The target is an endonuclease I family protein from Nostoc.

Target sequence: MNTEHVWPQSKGAQKGNAKSDLHHLFPAREDINTERGNKPFDDIADTSTKKWYRNDTVQSTIPTSAIDEFSESASSKFEPREKVKGDIARAIFYFYTIYRDQAKKVEENYFQNQRQTLCKWNQQDLPDITEIERSHAIAQFQGNENPFVLDVTLAERAYCNS

Starting nanobody, numbered sequentially along the chain: QVQLQESGGGLVQAGGSLRLSCAASGREGSIAFMGWFRQAPGKEREFVATVIVDDNETVYADFVKGRFTLSRDNAKNMVYLQMNSLKPEDTAVYYCGAMGLKESRNSIEVSIYWGQGTQVTVSS

The two are predicted to dock like this:
Amino acid sequence: MNTEHVWPQSKGAQKGNAKSDLHHLFPAREDINTERGNKPFDDIADTSTKKWYRNDTVQSTIPTSAIDEFSESASSKFEPREKVKGDIARAIFYFYTIYRDQAKKVEENYFQNQRQTLCKWNQQDLPDITEIERSHAIAQFQGNENPFVLDVTLAERAYCNS
Amino acid sequence: QVQLQESGGGLVQAGGSLRLSCAASGREGSIAFMGWFRQAPGKEREFVATVIVDDNETVYADFVKGRFTLSRDNAKNMVYLQMNSLKPEDTAVYYCGAMGLKESRNSIEVSIYWGQGTQVTVSS
């Protein structure tokens, strides 16, 4: 089990507070972390998916059941399992907002090319109590909340009205 | 459950040095971060230095300015904070902290563990 930088280090999270900011650090299997690499997040058509990941397994064929529990990889995109899509969207919005200058300095379009998908995921998968408690716990450790978790309207007002 | 035990605090003159130690024990888990925090009287607890366990990468608060060095002994689950060039404003209770990350079926969960703290007092 590795710690994944949801905002990839190669895309601007390799220095300073951005590298260790807990609001964008998620647990991931080592092989999934490597396969995701720095790919942007997106919805991937089932017929385009090259690898499907669930629990301890990986397969190259479309699952016959429990599809929502699989993360998916294609050559240039990664789709997390359904239940964490909102969490990931809010982590990306957080990172881009707090560390905008260093993110844009590396690749201005990295965020913009994902923005519509992340807006959709944020709307479809609203924060639950566990994610809110995660933000509170992280704040005890580093001194700040993720405002996109605490204010469900913030992403819409900041990034999704265009 | 993780337990953290600090040691190494004390009274020191300005310009002096101290080395804090933190021993981690208990059930092994997915501890992702370990670090040092401090709380001066009447102030909020603040970040001093942390390490990402997987990468062994360290991050320091801006006020450290190269005066403190965090190190680990992975074999013994120990984290150290070498504090040099101490100033009266470094006076605080210093806490060892650890954070575990766990993926649940519905979300990403965190667990936070704190030590009891060790007093550092820097006299002018």

Every verdict on binding here is computed from a predicted structure, and nothing is measured.

## Mutant 1: L101V/K102L/N106G/S107N

With L101V/K102L/N106G/S107N in CDR3, the nanobody is predicted to bind worse than the starting design, which remains the parent. In the parent, L101 rests against target F26 and P27, N106 hydrogen-bonds to target K83, and S107 lies against target T130, while K102 hardly reaches the target. The mutant cannot be placed reliably, so its contacts are unknown and no one mutation can be blamed.

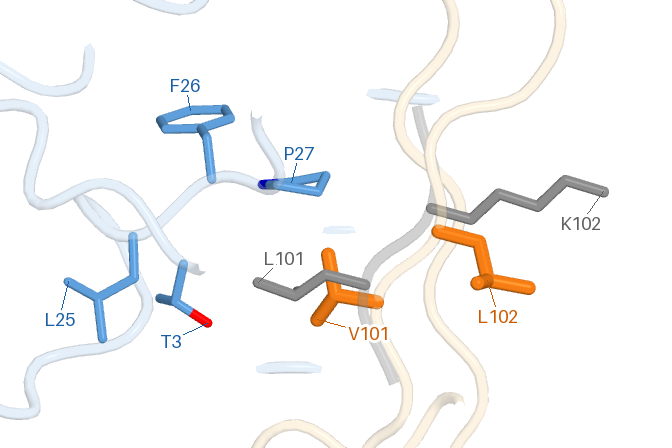
L101V and K102L are shown near target L25, F26 and P27, with old side chains in gray, new ones in orange and target residues in blue. Here and below, any dashes link polar atoms that lie close in one sampled model; the discussion ignores those that don't recur across predictions.

## Mutant 2: E103R/S104D

E103R/S104D is a poorer predicted binder than the parent and is dropped. Both CDR3 positions originally engage target R81, E103 through a salt bridge and S104 through a backbone hydrogen bond. An arginine at 103 would turn attraction into repulsion, a plausible cause of the decline. That remains an inference, because S104D comes with it and the modelled complex is uncertain.

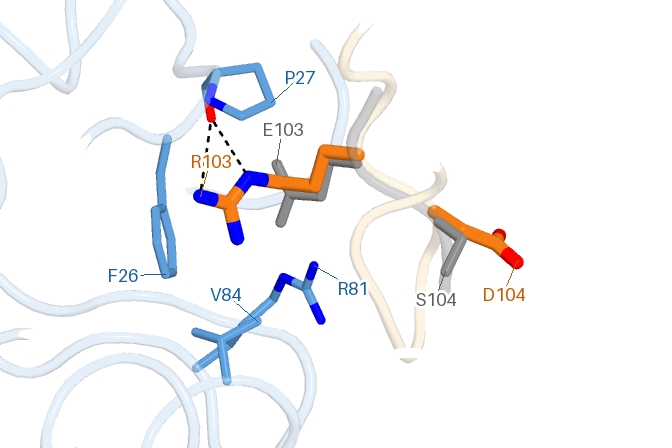
E103R and S104D are shown with target F26, P27, R81 and V84.

## Mutant 3: I108F

The single CDR3 mutation I108F gives a far better predicted binder, which becomes the parent. I108 contacts target F26, P27 and R134. The phenylalanine keeps F26 and P27 and exchanges R134 for target V84 and D87, while binder I112 gains contact with target Q140. The broad aromatic ring probably fills this largely nonpolar patch more completely than isoleucine does.

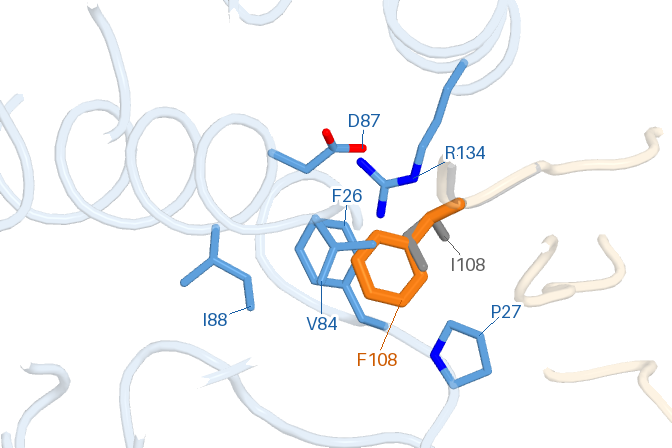
I108F is shown among target F26, P27, V84, D87 and R134.

## Mutant 4: G97D/V110I

G97D/V110I is predicted to bind far worse, so the parent stands. G97, at the base of CDR3, only grazes target F141, and V110 sits against target R134. No dependable model of the mutant complex emerges. An aspartate in place of glycine may force bulk and charge into a tight, nonpolar spot, although the larger side chain at 110 could also contribute.

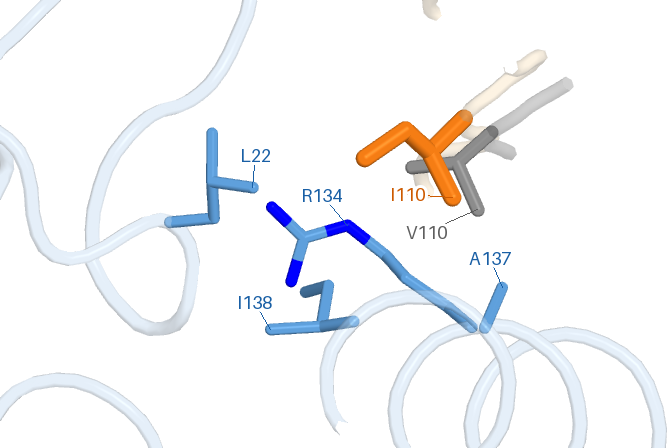
V110I is shown beside target R134, A137 and I138.

## Mutant 5: F33Y/F108V

Combining F33Y in CDR1 with F108V in CDR3 makes a far poorer predicted binder, and neither is kept. Y33 touches target L22 and L25 just as F33 does. V108 holds on to target F26 and P27 but gives up V84 and D87 for R134, the same pattern as the original isoleucine. Loss of the ring at 108 is therefore the likelier cause, though the added hydroxyl at 33 is not tested separately.

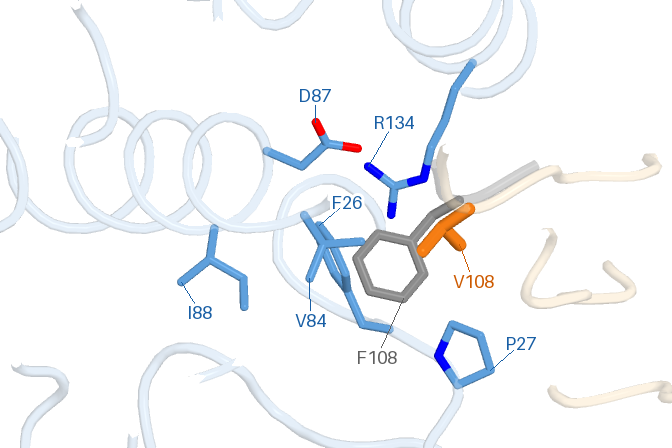
F108V is shown among target F26, P27, V84, D87 and R134.

## Mutant 6: F33A/D54S/M99I/I112L

F33A/D54S/M99I/I112L is predicted to bind about as well as the parent, which is retained. A33 largely withdraws from target L22 and L25, and S54 in CDR2 loses the aspartate's hydrogen bonds to target T3. In CDR3, I99 preserves contact with target L22, I138 and F141, and L112 with target A137, Q140 and F141. Either the lost contacts matter little or the other mutations offset them.

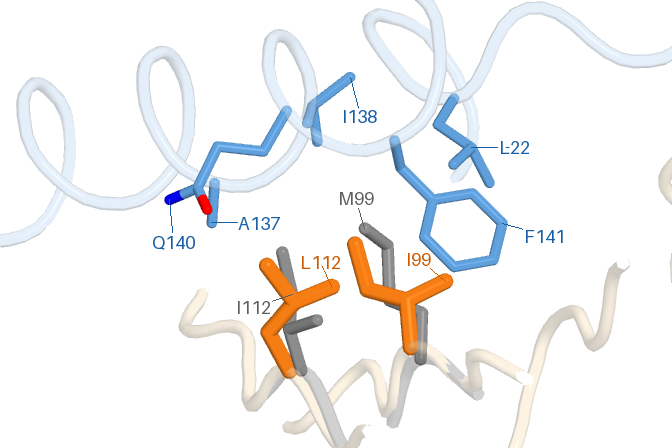
M99I and I112L are shown against target L22, A137, I138, Q140 and F141.

## Mutant 7: F33W/R105Y/N106H/S107E

Predicted binding is far worse for F33W/R105Y/N106H/S107E, and the set is discarded. In the parent, R105 forms a salt bridge with target E69, S107 hydrogen-bonds to target D87, and N106 makes only glancing contacts. Tyrosine cannot keep that salt bridge, glutamate at 107 would bring a negative charge toward D87, and tryptophan at 33 might crowd target L22 and L25. These are only possibilities, since the mutant's position on the target is unresolved.

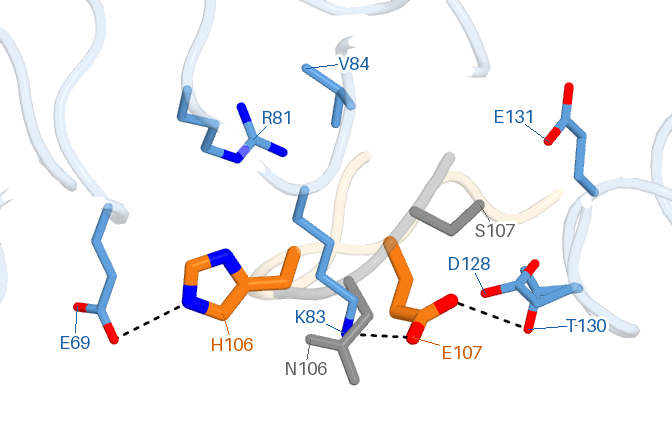
S107E and N106H are shown near target R81, K83, D128 and T130.

## Mutant 8: E57R/A98I/R105P/E109H

E57R/A98I/R105P/E109H yields a poorer predicted binder and leaves the parent in place. In CDR2, E57R replaces a salt bridge to target K19 with a positive charge close to that lysine. P105 keeps the backbone hydrogen bond to target R81 but loses the salt bridge to target E69. Contacts at binder positions 98 and 109 are unchanged. Elsewhere, F108 gains a backbone hydrogen bond to target D87 and I112 leaves target Q140. Poorer charge pairing is the most natural reading of the result.

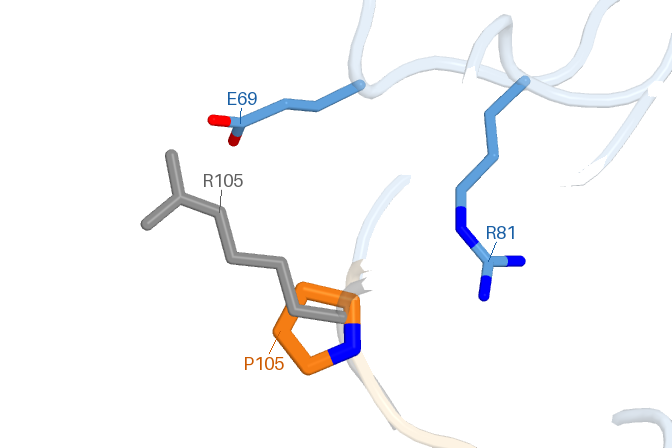
R105P is shown with target E69 and R81.

## Mutant 9: F33A/E57D/N106G/S107K

F33A/E57D/N106G/S107K is predicted to bind better, and all four mutations pass into the new parent. K107 forms salt bridges with target D87 and D128, lies along target K83 and hydrogen-bonds to its backbone. A long, positive side chain seems well matched to this acidic spot. G106 adds a backbone hydrogen bond to target R81, perhaps helped by glycine's flexibility.

Outside CDR3, D57 trades the salt bridge with target K19 for a hydrogen bond to target S20. A33 meets target F141 in place of L22 and L25, binder T50 also engages F141, and framework F37 reaches target Q140. The gain comes despite D54 losing its hydrogen bonds to target T3 and L101 leaving target P27. K107 is an appealing explanation, but its effect is not isolated.

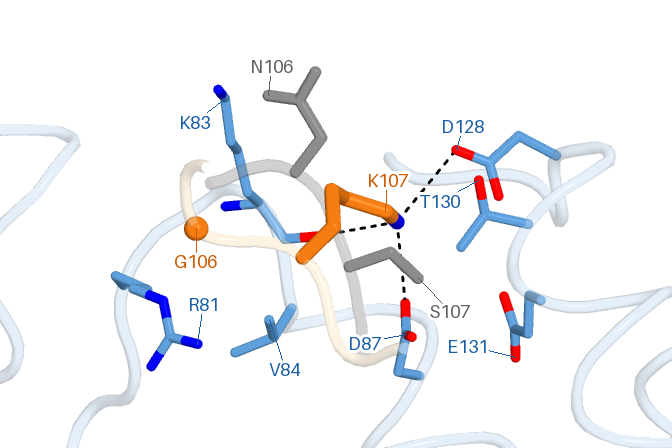
S107K and N106G are shown with target R81, K83, D87 and D128.

## Mutant 10: D57Y/R105L/K107L/F108L

The mutant D57Y/R105L/K107L/F108L is a far poorer predicted binder and is set aside. L107 touches target K83 and T130 but cannot replace the lysine's salt bridges or its hydrogen bond. L108 reaches the same target residues as F108, though perhaps less snugly without the flat ring. Y57 shifts from target S20 to N17, and L105 retains a backbone hydrogen bond to target K83. The lost charge at 107 is the most visible damage and probably accounts for part of the drop.

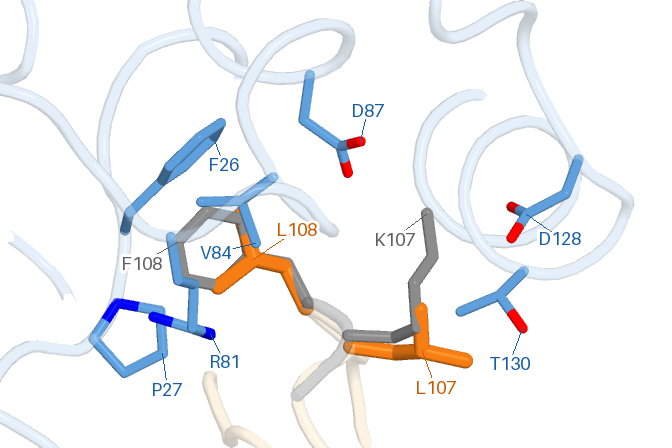
F108L and K107L are shown with target F26, P27, V84, D87, D128 and T130.

## Mutant 11: E103T/V110A

E103T/V110A is a better predicted binder and takes over as the parent. T103 gives up the salt bridge with target R81 and now only brushes the surface, while A110 still contacts target R134. In CDR2, D54 regains its hydrogen bonds to target T3, and D57 moves from target S20 to K19. Binder F37 loses target Q140, and T50 loses its hydrogen bond to the backbone of target F141.

Contacts at the mutated sites do not explain the gain, although smaller side chains may let the nanobody settle differently. The salt bridge from 103 is evidently dispensable in this background.

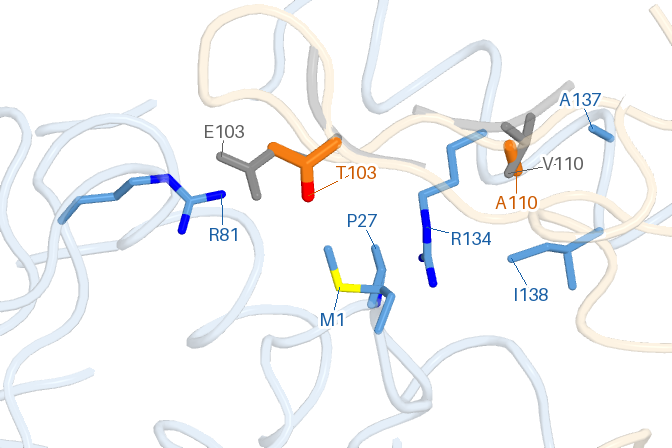
V110A and E103T are shown near target P27, R81, R134 and I138.

## Mutant 12: I52V/T103L/E109A/A110N

With I52V/T103L/E109A/A110N, the design is predicted to bind worse, and the parent is unchanged. V52 in CDR2 keeps target S20 but swaps L22 for L25, and position 109 stays at the margin. L103 gains target P27, while N110 hydrogen-bonds to target R134 and reaches I138. Binder L101 shifts from target L25 to T3, F26 and P27. These contacts offer no clear reason for the decline, a reminder that added contact need not mean a better fit.

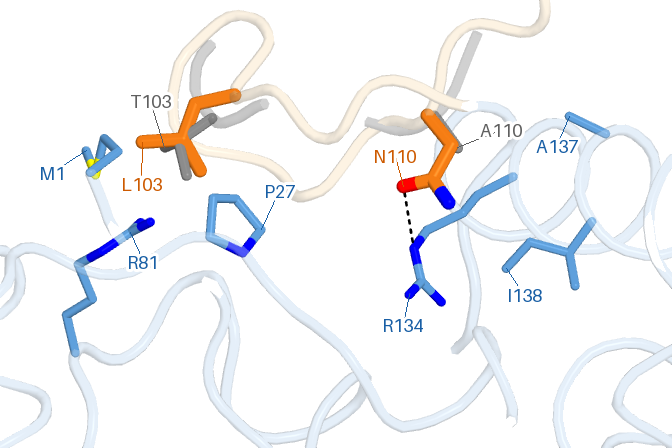
A110N and T103L are shown near target P27, R81, R134 and I138.

## Mutant 13: I112L

I112L alone leaves predicted binding about the same and is not carried forward. The leucine stays against target Q140 and F141 but no longer contacts A137. As mutant 6 also suggests, this helical surface appears to accept either of these equally sized aliphatic side chains.

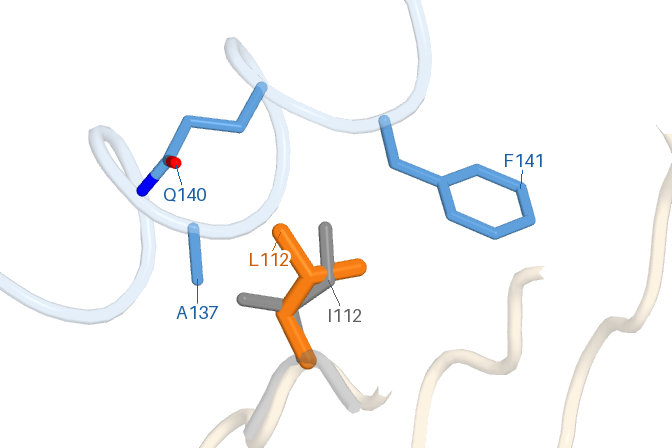
I112L is shown against target A137, Q140 and F141.

## Mutant 14: I112Y

I112Y produces a far poorer predicted binder, so the parent keeps its isoleucine. Both side chains touch target A137, Q140 and F141, so the identity of the partners does not explain the loss. Tyrosine may be too bulky, rigid or polar for a site that accommodates isoleucine and leucine.

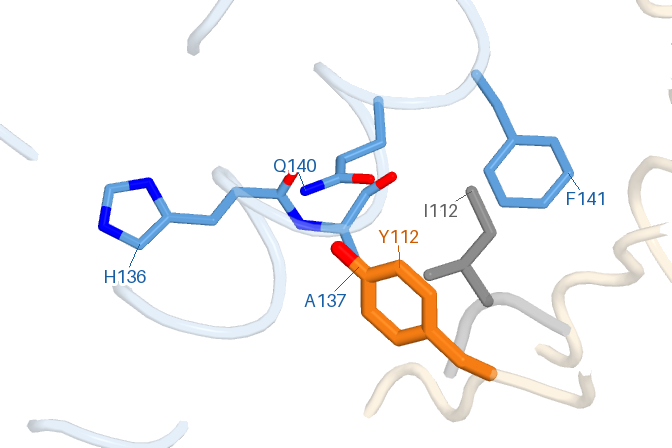
I112Y is shown with target H136, A137, Q140 and F141.

## Mutant 15: V59L/I112M

V59L/I112M is predicted to bind worse than the parent and is dropped. M112 retains target A137, Q140 and F141. In CDR2, V59 only skims target N17 and S20, whereas L59 contacts target Q142. Meanwhile D57 turns from target K19 to S20, L101 loses target L25, and K107 loses target T130. These scattered changes suggest a shift in how the nanobody sits, which either mutation could cause.

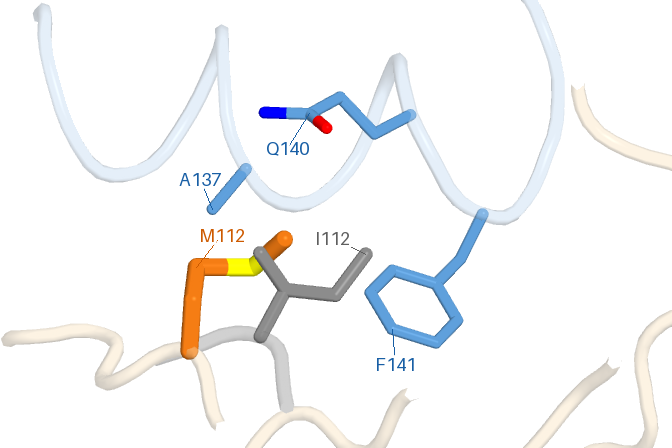
I112M is shown against target A137, Q140 and F141.

## Mutant 16: A32L/G97D/L101S/G106R

A32L/G97D/L101S/G106R is a far poorer predicted binder, and the parent stays. The model gives no trustworthy placement for it. L101S removes a nonpolar side chain from target L25, and G106R puts a positive charge where the binder's backbone bonds to target R81. A32 has little contact to lose. G97D also appears in mutant 4, with a similar result, which makes it suspect although it is never tested alone.

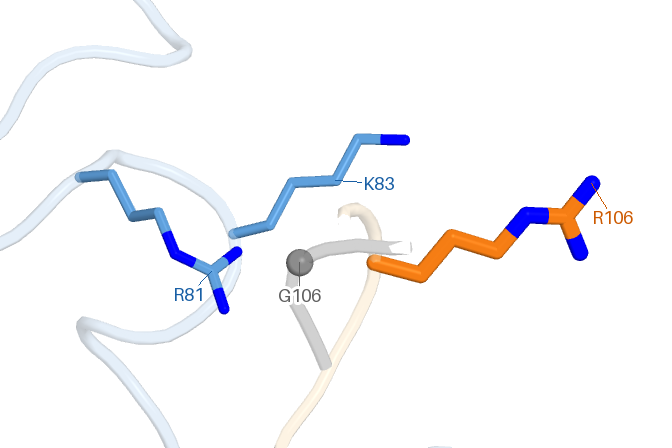
G106R is shown beside target R81 and K83.

## Mutant 17: K102S

K102S is predicted to bind about as well as the parent and is not adopted. Lysine and serine alike make only slight contact with target P27, so this CDR3 side chain probably contributes little to the interface.

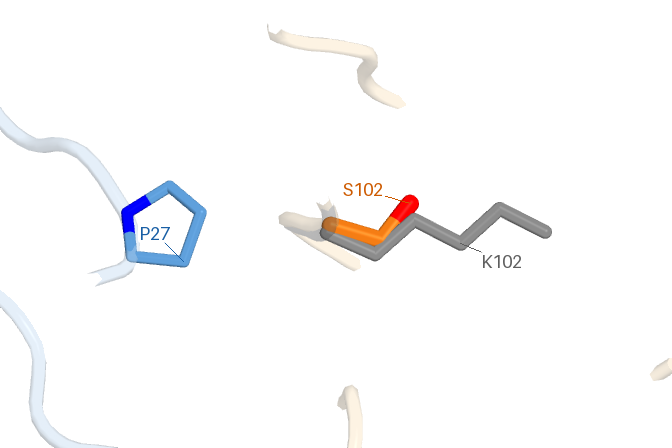
K102S is shown beside target P27.

## Mutant 18: G35S/I52L/F108K/I112L

G35S/I52L/F108K/I112L is predicted to bind far worse and is discarded. Its binding mode is too uncertain to read contacts from. F108K is the leading suspect, because it replaces the ring lying on target F26, P27 and V84 with a flexible, charged chain. I112L is neutral by itself, but G35S near target F141 and I52L at target S20 and L22 may share the blame.

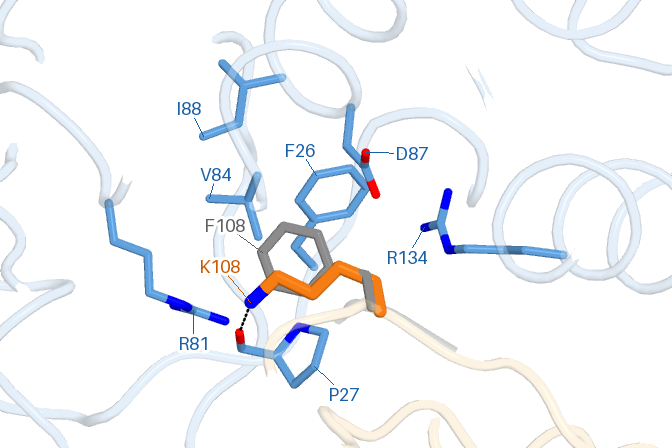
F108K is shown among target F26, P27, R81, V84 and D87.

## What this target wants from a binder

The best design is mutant 11, a far better predicted binder than the start, with a confidently modelled interface. It carries F33A/E57D/E103T/N106G/S107K/I108F/V110A.

Final sequence: QVQLQESGGGLVQAGGSLRLSCAASGREGSIAAMGWFRQAPGKEREFVATVIVDDNDTVYADFVKGRFTLSRDNAKNMVYLQMNSLKPEDTAVYYCGAMGLKTSRGKFEASIYWGQGTQVTVSS

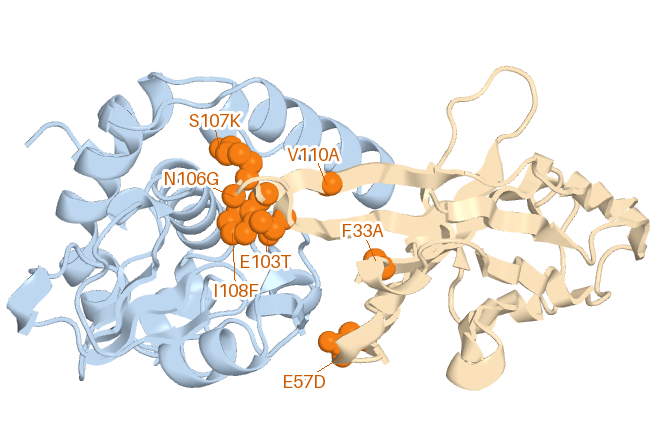
The whole final complex is shown with the target in pale blue, the binder in pale orange and the side chains that differ from the start as orange spheres.

The predictions most clearly favor phenylalanine at binder position 108, against target F26, P27, V84 and D87. It is the only gain traced to a single mutation, and every mutant that replaces it fares far worse. Beside it they favor lysine at 107, paired with target D128, and glycine at 106, with the backbone of 105 and 106 bonding to target K83 and R81. Small residues at 103 and 110 are also favored. These choices around F108 are supported only in combination.

Another patch centers on target F141, which is met by binder A33, F37, T50, M99 and I112. Here the predictions favor a nonpolar side chain at 99 and isoleucine or leucine at 112. Nearby, binder I52 and L101 cover target L22 and L25. At the polar edge, the favored design has an acidic residue at 57 facing target K19, while the hydrogen bonds from D54 to target T3 appear optional.

The predictions argue directly against tyrosine at 112. With less certainty, because the mutations come in groups, they also disfavor aspartate at 97, smaller or charged residues at 108, acidic or nonpolar residues at 107, and arginine at 57, 103 or 106, where it would face the target's own positive charges.